Researcher: How can a nanobody grip a surface where greasy phenylalanine, proline and valine side chains lie beside charged lysine and arginine, which resist burial without a partner? That is the problem on this glutaredoxin family protein from Sphingobacterium.

The target sequence is: MARIIKFEKNDCVPCAQVSAYLDNKGVSYETVNPFDEPELAVKFKVRTVPTVIVLEGEEVKHRVIGFKPQELDEAISQ

The starting nanobody is: QVQLQESGGGLVQAGGSLRLSCTASGRTLRNYIVGWFRQAPGKDREFVAAIIVRAGVSDNAGSVKGRFTISRDNAKNTVYLQMNSLKPEDTAVYYCAAISEFNYDKSEDYDYWGQGTQVTVSS

In silico complex, binder last:
Amino acid sequence: MARIIKFEKNDCVPCAQVSAYLDNKGVSYETVNPFDEPELAVKFKVRTVPTVIVLEGEEVKHRVIGFKPQELDEAISQ
Amino acid sequence: QVQLQESGGGLVQAGGSLRLSCTASGRTLRNYIVGWFRQAPGKDREFVAAIIVRAGVSDNAGSVKGRFTISRDNAKNTVYLQMNSLKPEDTAVYYCAAISEFNYDKSEDYDYWGQGTQVTVSS
Repeated sequence: MARIIKFEKNDCVPCAQVSAYLDNKGVSYETVNPFDEPELAVKFKVRTVPTVIVLEGEEVKHRVIGFKPQELDEAISQ
Repeated sequence: QVQLQESGGGLVQAGGSLRLSCTASGRTLRNYIVGWFRQAPGKDREFVAAIIVRAGVSDNAGSVKGRFTISRDNAKNTVYLQMNSLKPEDTAVYYCAAISEFNYDKSEDYDYWGQGTQVTVSS
């Protein structure tokens, strides 16, 4: 089963745009603030927010940096 | 406002070690990510390493993984870059910089910069 993690912070306009887009698509995802969980961010090589990671098992299948609807569509379609 | 001052650069033989320091005044670094960048003559400024100061969690560029270690001393408002197993290719001006946003591998996004310190590695 795919696991979707959205790295975000407070007061981040593109983070809110990603959330609204995913919510409108009915997608379930975890939210992580990398300042609260920096080891998790480094583990998945997340150096900027927003970043959406899609995992299958332990493998990163998709990485979407920033608010990019076409890339988000591709990431959530599988 | 944060003012950053690097120190510890110099001339060292290949295989040697140096420790760079980045000391801040004006504000504590606790709420910042501190990055180290380097620039060799004729090249672009390159990300070396960063530390999320509040957590003490660090991230290194692949080119220096296993050789460089970034650390902090909150009491001294200082971040260190320990450089081991130095190679001539590590010769550059090294800069520390601070950013409060989570976007730390792009030099153009950093808010505060030190003046730089020269590291020269002879063969």

Modeller: Every structure and binding outcome here is a prediction, with no affinity measurement behind it. Numbering runs sequentially along each chain, without an antibody scheme. The site includes the target's helical P38, E39, A41 and V42, plus loop residues K9, P34, F35 and V46 through V49. The binder meets it mainly with CDR2 (positions 52 to 59) and CDR3 (101 to 105), while I33 contributes from CDR1. This design is our first baseline.

Researcher: What does N to T at position 103 do?

Modeller: It is predicted to be strongly deleterious. The binder's N103 rests against the target's T48 and hydrogen-bonds to it, whereas the mutant has no reliable placement. Threonine can also hydrogen-bond, so its branch near the backbone may be the difficulty.

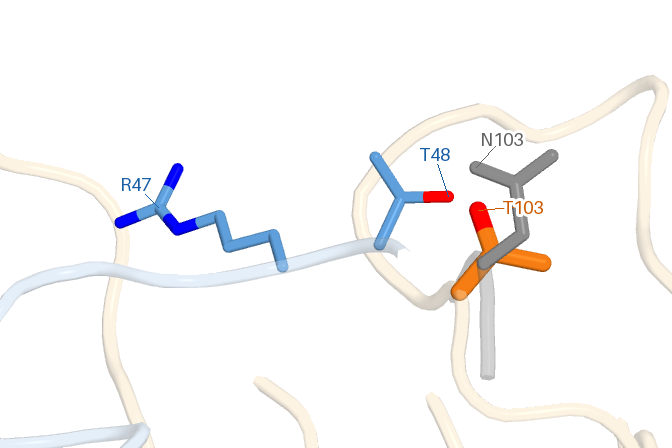
N to T at position 103 beside target R47 and T48, with the old side chain gray, the new one orange and target residues blue. Only one of the repeated predictions is pictured each time, with dashes for its possible hydrogen bonds; the text follows the consensus of the predictions, so the two can differ.

Researcher: And E to S at position 101 with N to S at position 103?

Modeller: The pair is predicted to be roughly neutral, so the baseline stays. E101's salt bridge to target K9 and N103's hydrogen bond both disappear, and the serines only graze the target. The contacts don't explain why this costs so little.

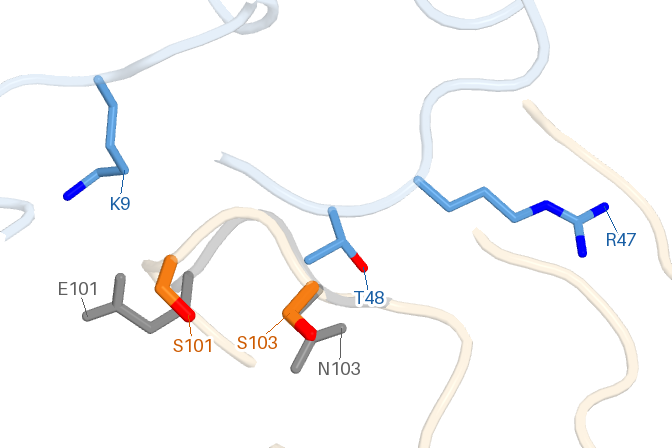
Serines at positions 101 and 103, with target K9, R47 and T48.

Researcher: What about I to L at position 33 with V to S at position 57?

Modeller: Computed binding goes down sharply. I33 lies against target F35, and V57 against P38 and E39. Reshaping one nonpolar contact or making the other polar could be responsible, but the resulting complex is too uncertain to say.

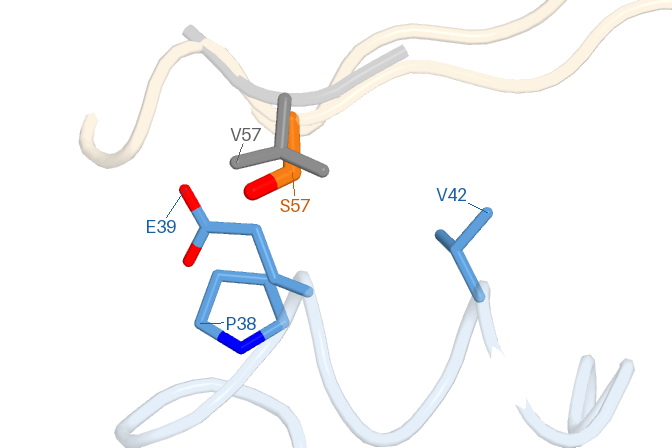
V to S at position 57, overlaid on the earlier pose, near target P38, E39 and V42.

Researcher: Take I to F at position 52 with Y to D at position 104.

Modeller: The calculation heavily disfavors them and finds no dependable arrangement. I52 touches target F35 and P38, where a ring may crowd. Y104 lies along target R47, and aspartate offers a complementary charge but much less surface. Either substitution could be at fault.

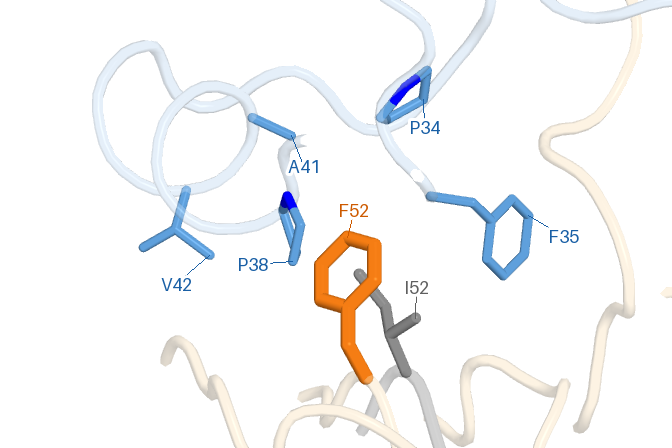
I to F at position 52, with target P34, F35, P38, A41 and V42.

Researcher: How does F to L at position 102 fare?

Modeller: This mutant is expected to be a much weaker binder. F102 contacts target P34, F35 and V46 through V49, with backbone hydrogen bonds to T48 and V49. The mutant's placement is unresolved; leucine presumably fills too little of that space.

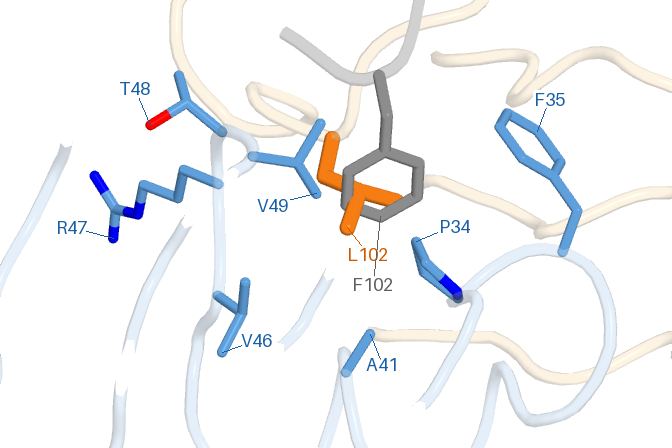
F to L at position 102 among target P34, F35, A41 and V46 through V49.

Researcher: Suppose we combine D to L at position 59 and N to L at position 103.

Modeller: That is expected to reduce affinity greatly, with no credible complex emerging. D59 touches target V42 and forms a salt bridge with R47. Leucine can replace neither that charge nor N103's hydrogen bond, though the two costs can't be separated.

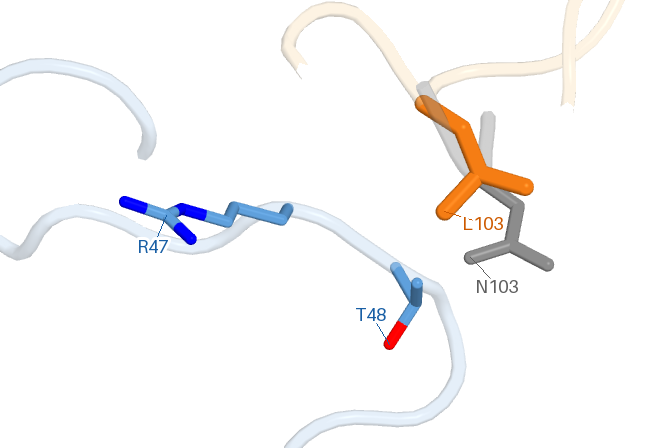
N to L at position 103, with target R47 and T48.

Researcher: What of E to D at position 101 with D to E at position 105?

Modeller: Together they are predicted to be beneficial, and both enter the baseline. The shorter D101 still pairs with target K9, the longer E105 still pairs with R47, and F102 gains contact with A41. The new lengths may seat CDR3 better, but neither earns separate credit.

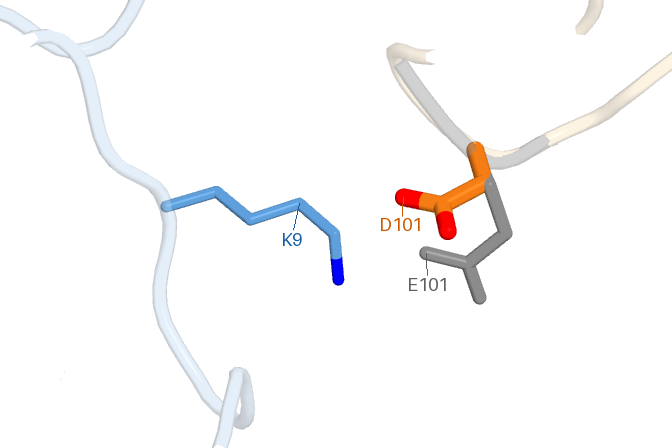
E to D at position 101, with target K9.

Researcher: And V to T at position 57?

Modeller: Computed binding falls steeply, and the docking becomes uncertain. V57 now nestles against target P38, E39 and V42. Threonine has nearly the same shape but trades a methyl for a hydroxyl, suggesting that this spot prefers a nonpolar group.

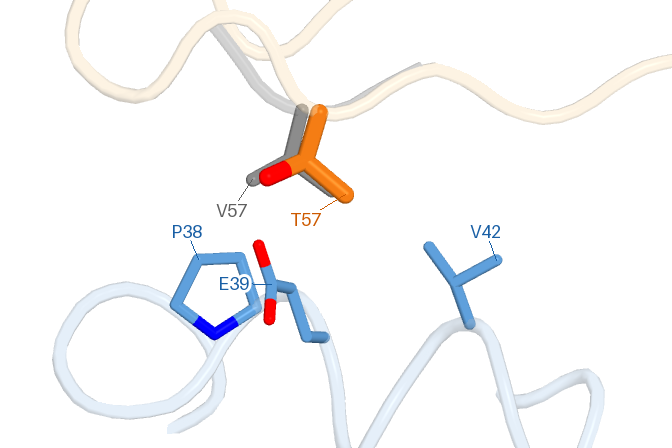
V to T at position 57, with target P38, E39 and V42.

Researcher: Consider D to S at position 101 with E to D at position 105.

Modeller: The pair is strongly disfavored by the calculation, leaving no trustworthy geometry. It removes the charge facing target K9 and shortens the one facing R47. Yet the earlier neutral mutant differs only in having serine at 103, so these effects seem to depend on neighbors.

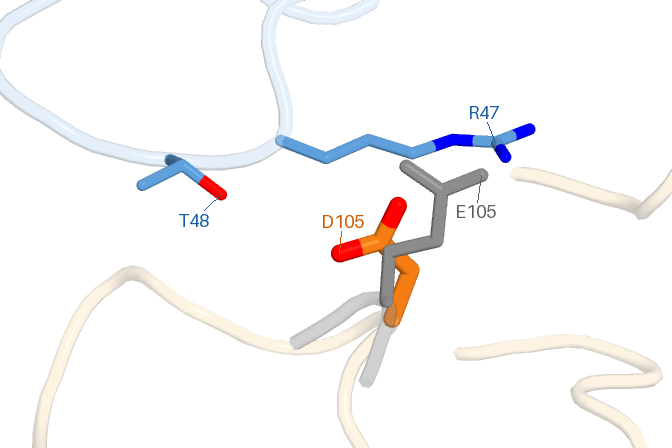
E to D at position 105, with target R47 and T48.

Researcher: What happens with Y to W at position 104?

Modeller: A large drop in affinity is expected. Y104 lies against target R47, and their backbones hydrogen-bond. Tryptophan often suits arginine, but its bulk might disturb that pairing; the mutant's structure is too doubtful to tell.

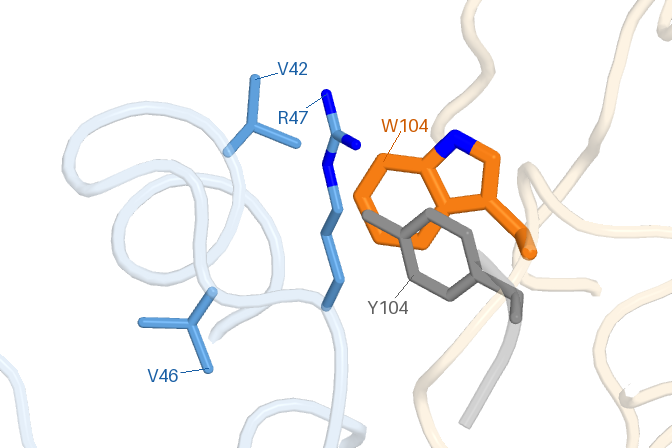
Y to W at position 104, with target V42, V46 and R47.

Researcher: How about N to S at position 103 alone?

Modeller: It is expected to enhance affinity and joins the baseline. Serine keeps the hydrogen bond to target T48, although the packing there and F102's contact with A41 are lost. Given threonine's result, a small hydroxyl side chain without a branch may fit this spot best.

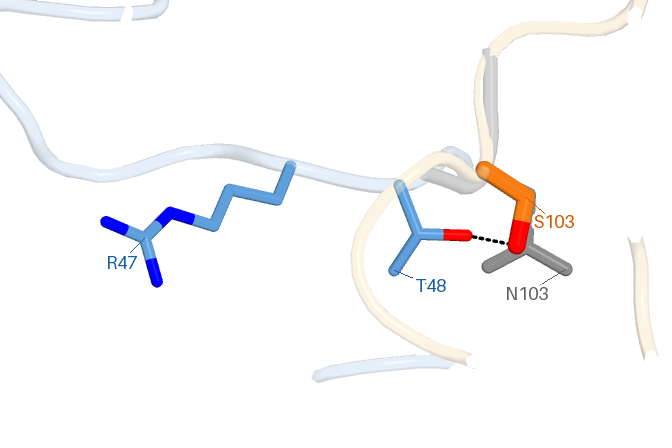
N to S at position 103, with target R47 and T48.

Researcher: And D to A at position 59?

Modeller: This is predicted to be highly deleterious, with no convincing binding mode. Alanine cannot reproduce the salt bridge to target R47 and offers less to V42. The binder's E105 remains, so one acid apparently does not suffice for that arginine.

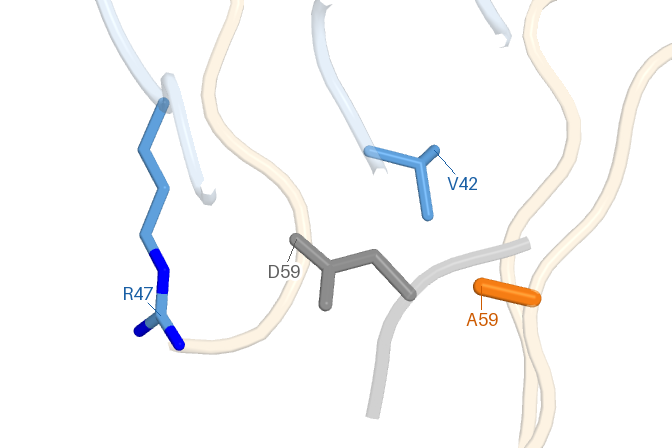
D to A at position 59, with target V42 and R47.

Researcher: What about F to I at position 102?

Modeller: Computed binding goes far down, and the complex is poorly defined. Like leucine, isoleucine is greasy but lacks the broad ring that spans target P34, F35 and R47 through V49. Hydrophobicity alone seems insufficient.

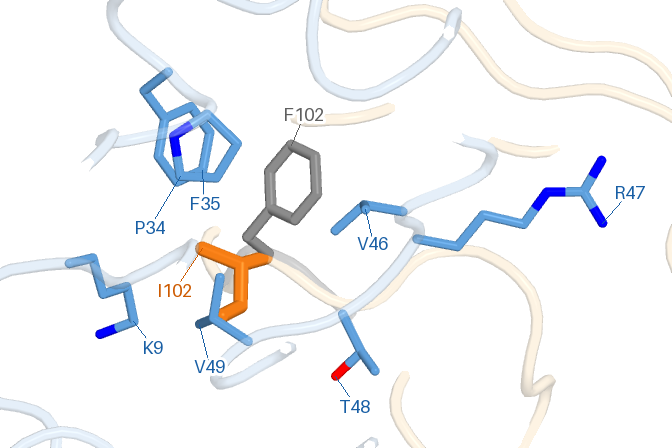
F to I at position 102, overlaid on the earlier pose, with target K9, P34, F35 and V46 through V49.

Researcher: Take I to L at position 33 with F to Q at position 102.

Modeller: We expect a far weaker binder, with no settled orientation. Both original residues touch target F35, and glutamine brings a polar amide to that nonpolar patch. Leucine's own effect remains unknown.

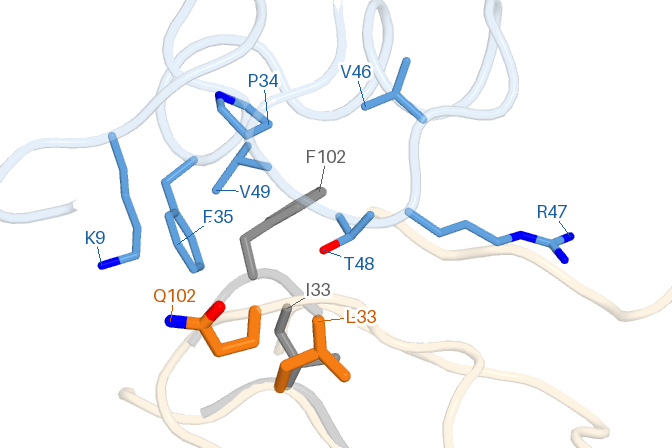
L33 and Q102, overlaid on the earlier pose, with target K9, P34, F35 and V46 through V49.

Researcher: And F to S at position 102 with Y to L at position 104?

Modeller: The calculation disfavors this by a wide margin and cannot place it reliably. CDR3 gives up the ring against target P34 and F35 and the ring along R47, probably losing too much contact surface.

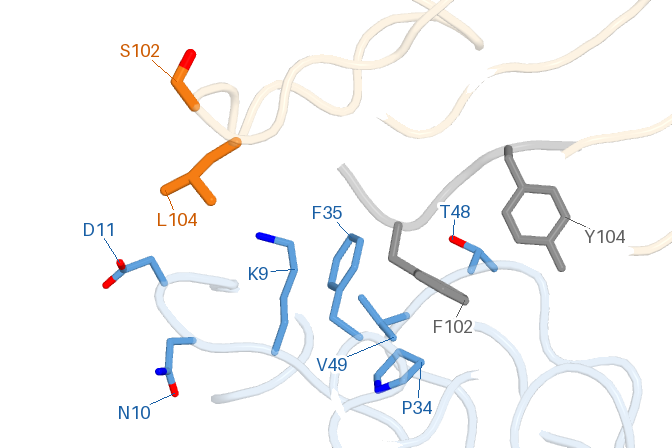
S102 and L104, overlaid on the earlier pose, with target K9, N10, D11, P34, F35, T48 and V49.

Researcher: What of S to L at position 58 with F to W at position 102?

Modeller: This mutant is expected to be a stronger binder and becomes the baseline. W102 extends to target P38 and A41 and hydrogen-bonds to the V46 backbone, plausibly through its indole NH. The backbone bond to V49 stays, while that to T48 goes. The binder's V57 and D101 settle against V42 and K9 respectively, and I52 leaves P38. L58, like the serine, only brushes V42, so tryptophan is the likelier cause, though it isn't isolated.

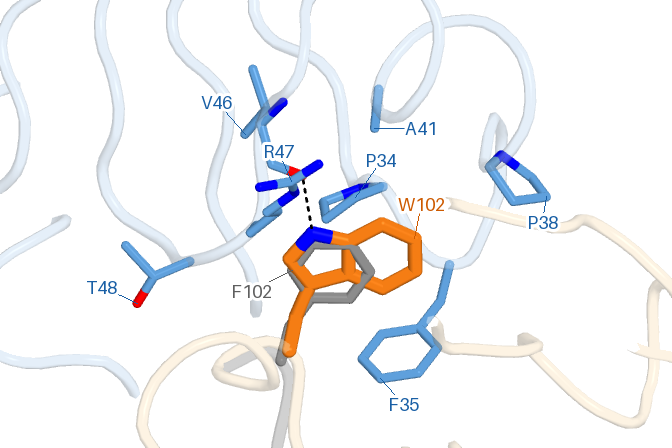
F to W at position 102, with target P34, F35, P38, A41, V46, R47 and T48.

Researcher: How about D to S at position 101 with W to Y at position 102?

Modeller: They are predicted to be severely deleterious, and the interface becomes indeterminate. Serine gives up the salt bridge to target K9, while tyrosine has a smaller ring and a differently placed donor for V46. Either loss could matter.

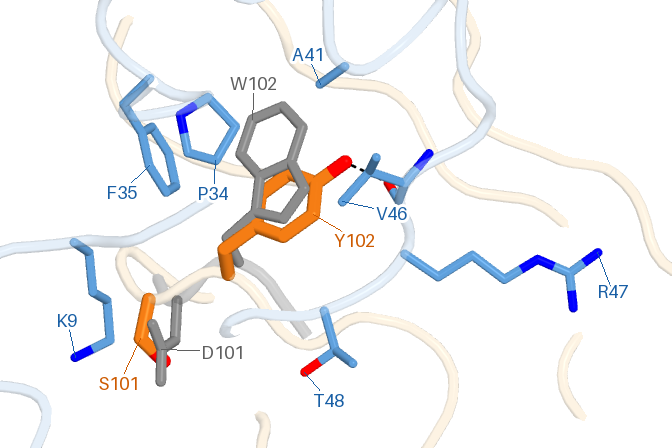
S101 and Y102, with target K9, P34, F35, A41 and V46 through T48.

Researcher: And I to W at position 33 with D to Y at position 59?

Modeller: Computed binding drops markedly, without a believable complex. Tryptophan may crowd target F35, and tyrosine removes a charge facing R47, as the other disfavored substitutions at 59 do.

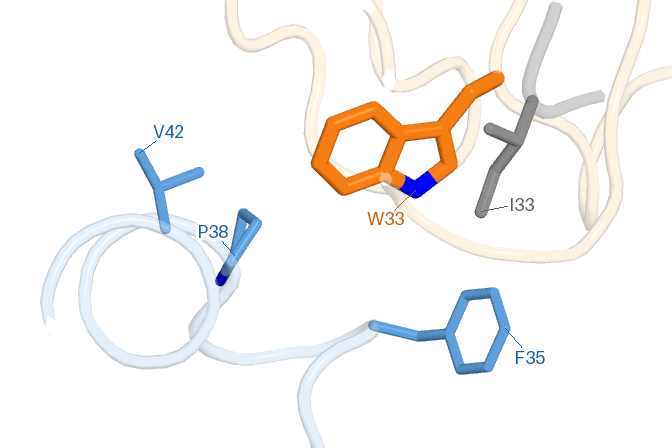
I to W at position 33, with target F35, P38 and V42.

Researcher: Which design is best overall, and what does this target want?

Modeller: The best carries L58, D101, W102, S103 and E105, and is predicted to bind far better than the start, with a confidently modelled interface.

Its sequence is: QVQLQESGGGLVQAGGSLRLSCTASGRTLRNYIVGWFRQAPGKDREFVAAIIVRAGVLDNAGSVKGRFTISRDNAKNTVYLQMNSLKPEDTAVYYCAAISDWSYEKSEDYDYWGQGTQVTVSS

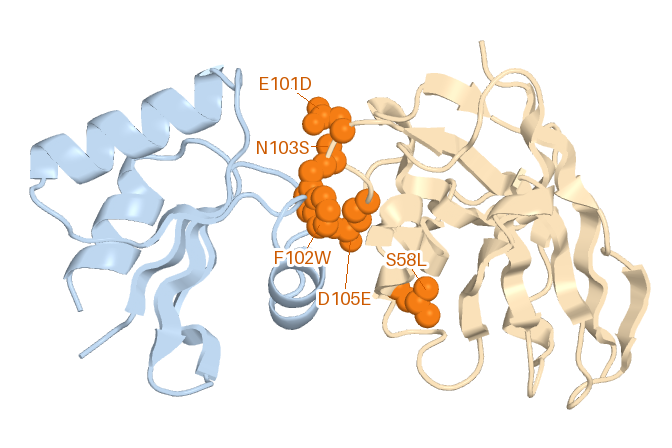
The final complex, with the target pale blue, the binder pale orange and side chains that differ from the start as orange spheres.

Modeller: The predictions favor a large aromatic at binder position 102, preferably tryptophan, reaching from target P34 and F35 to the V46 to V49 loop. Target R47 wants surrounding by the binder's acidic D59 and E105 and aromatic Y104 and F47, with backbone hydrogen bonds from N60 and Y104. Binder D101 suits target K9, a small serine at 103 suits T48, and nonpolar I33 and V57 cover F35 and the helix.

The calculations argue against aliphatic residues at 102, threonine at 57 or 103, tryptophan at 104 and losing the acid at 59. Even substitutions that look conservative can carry a large predicted cost here.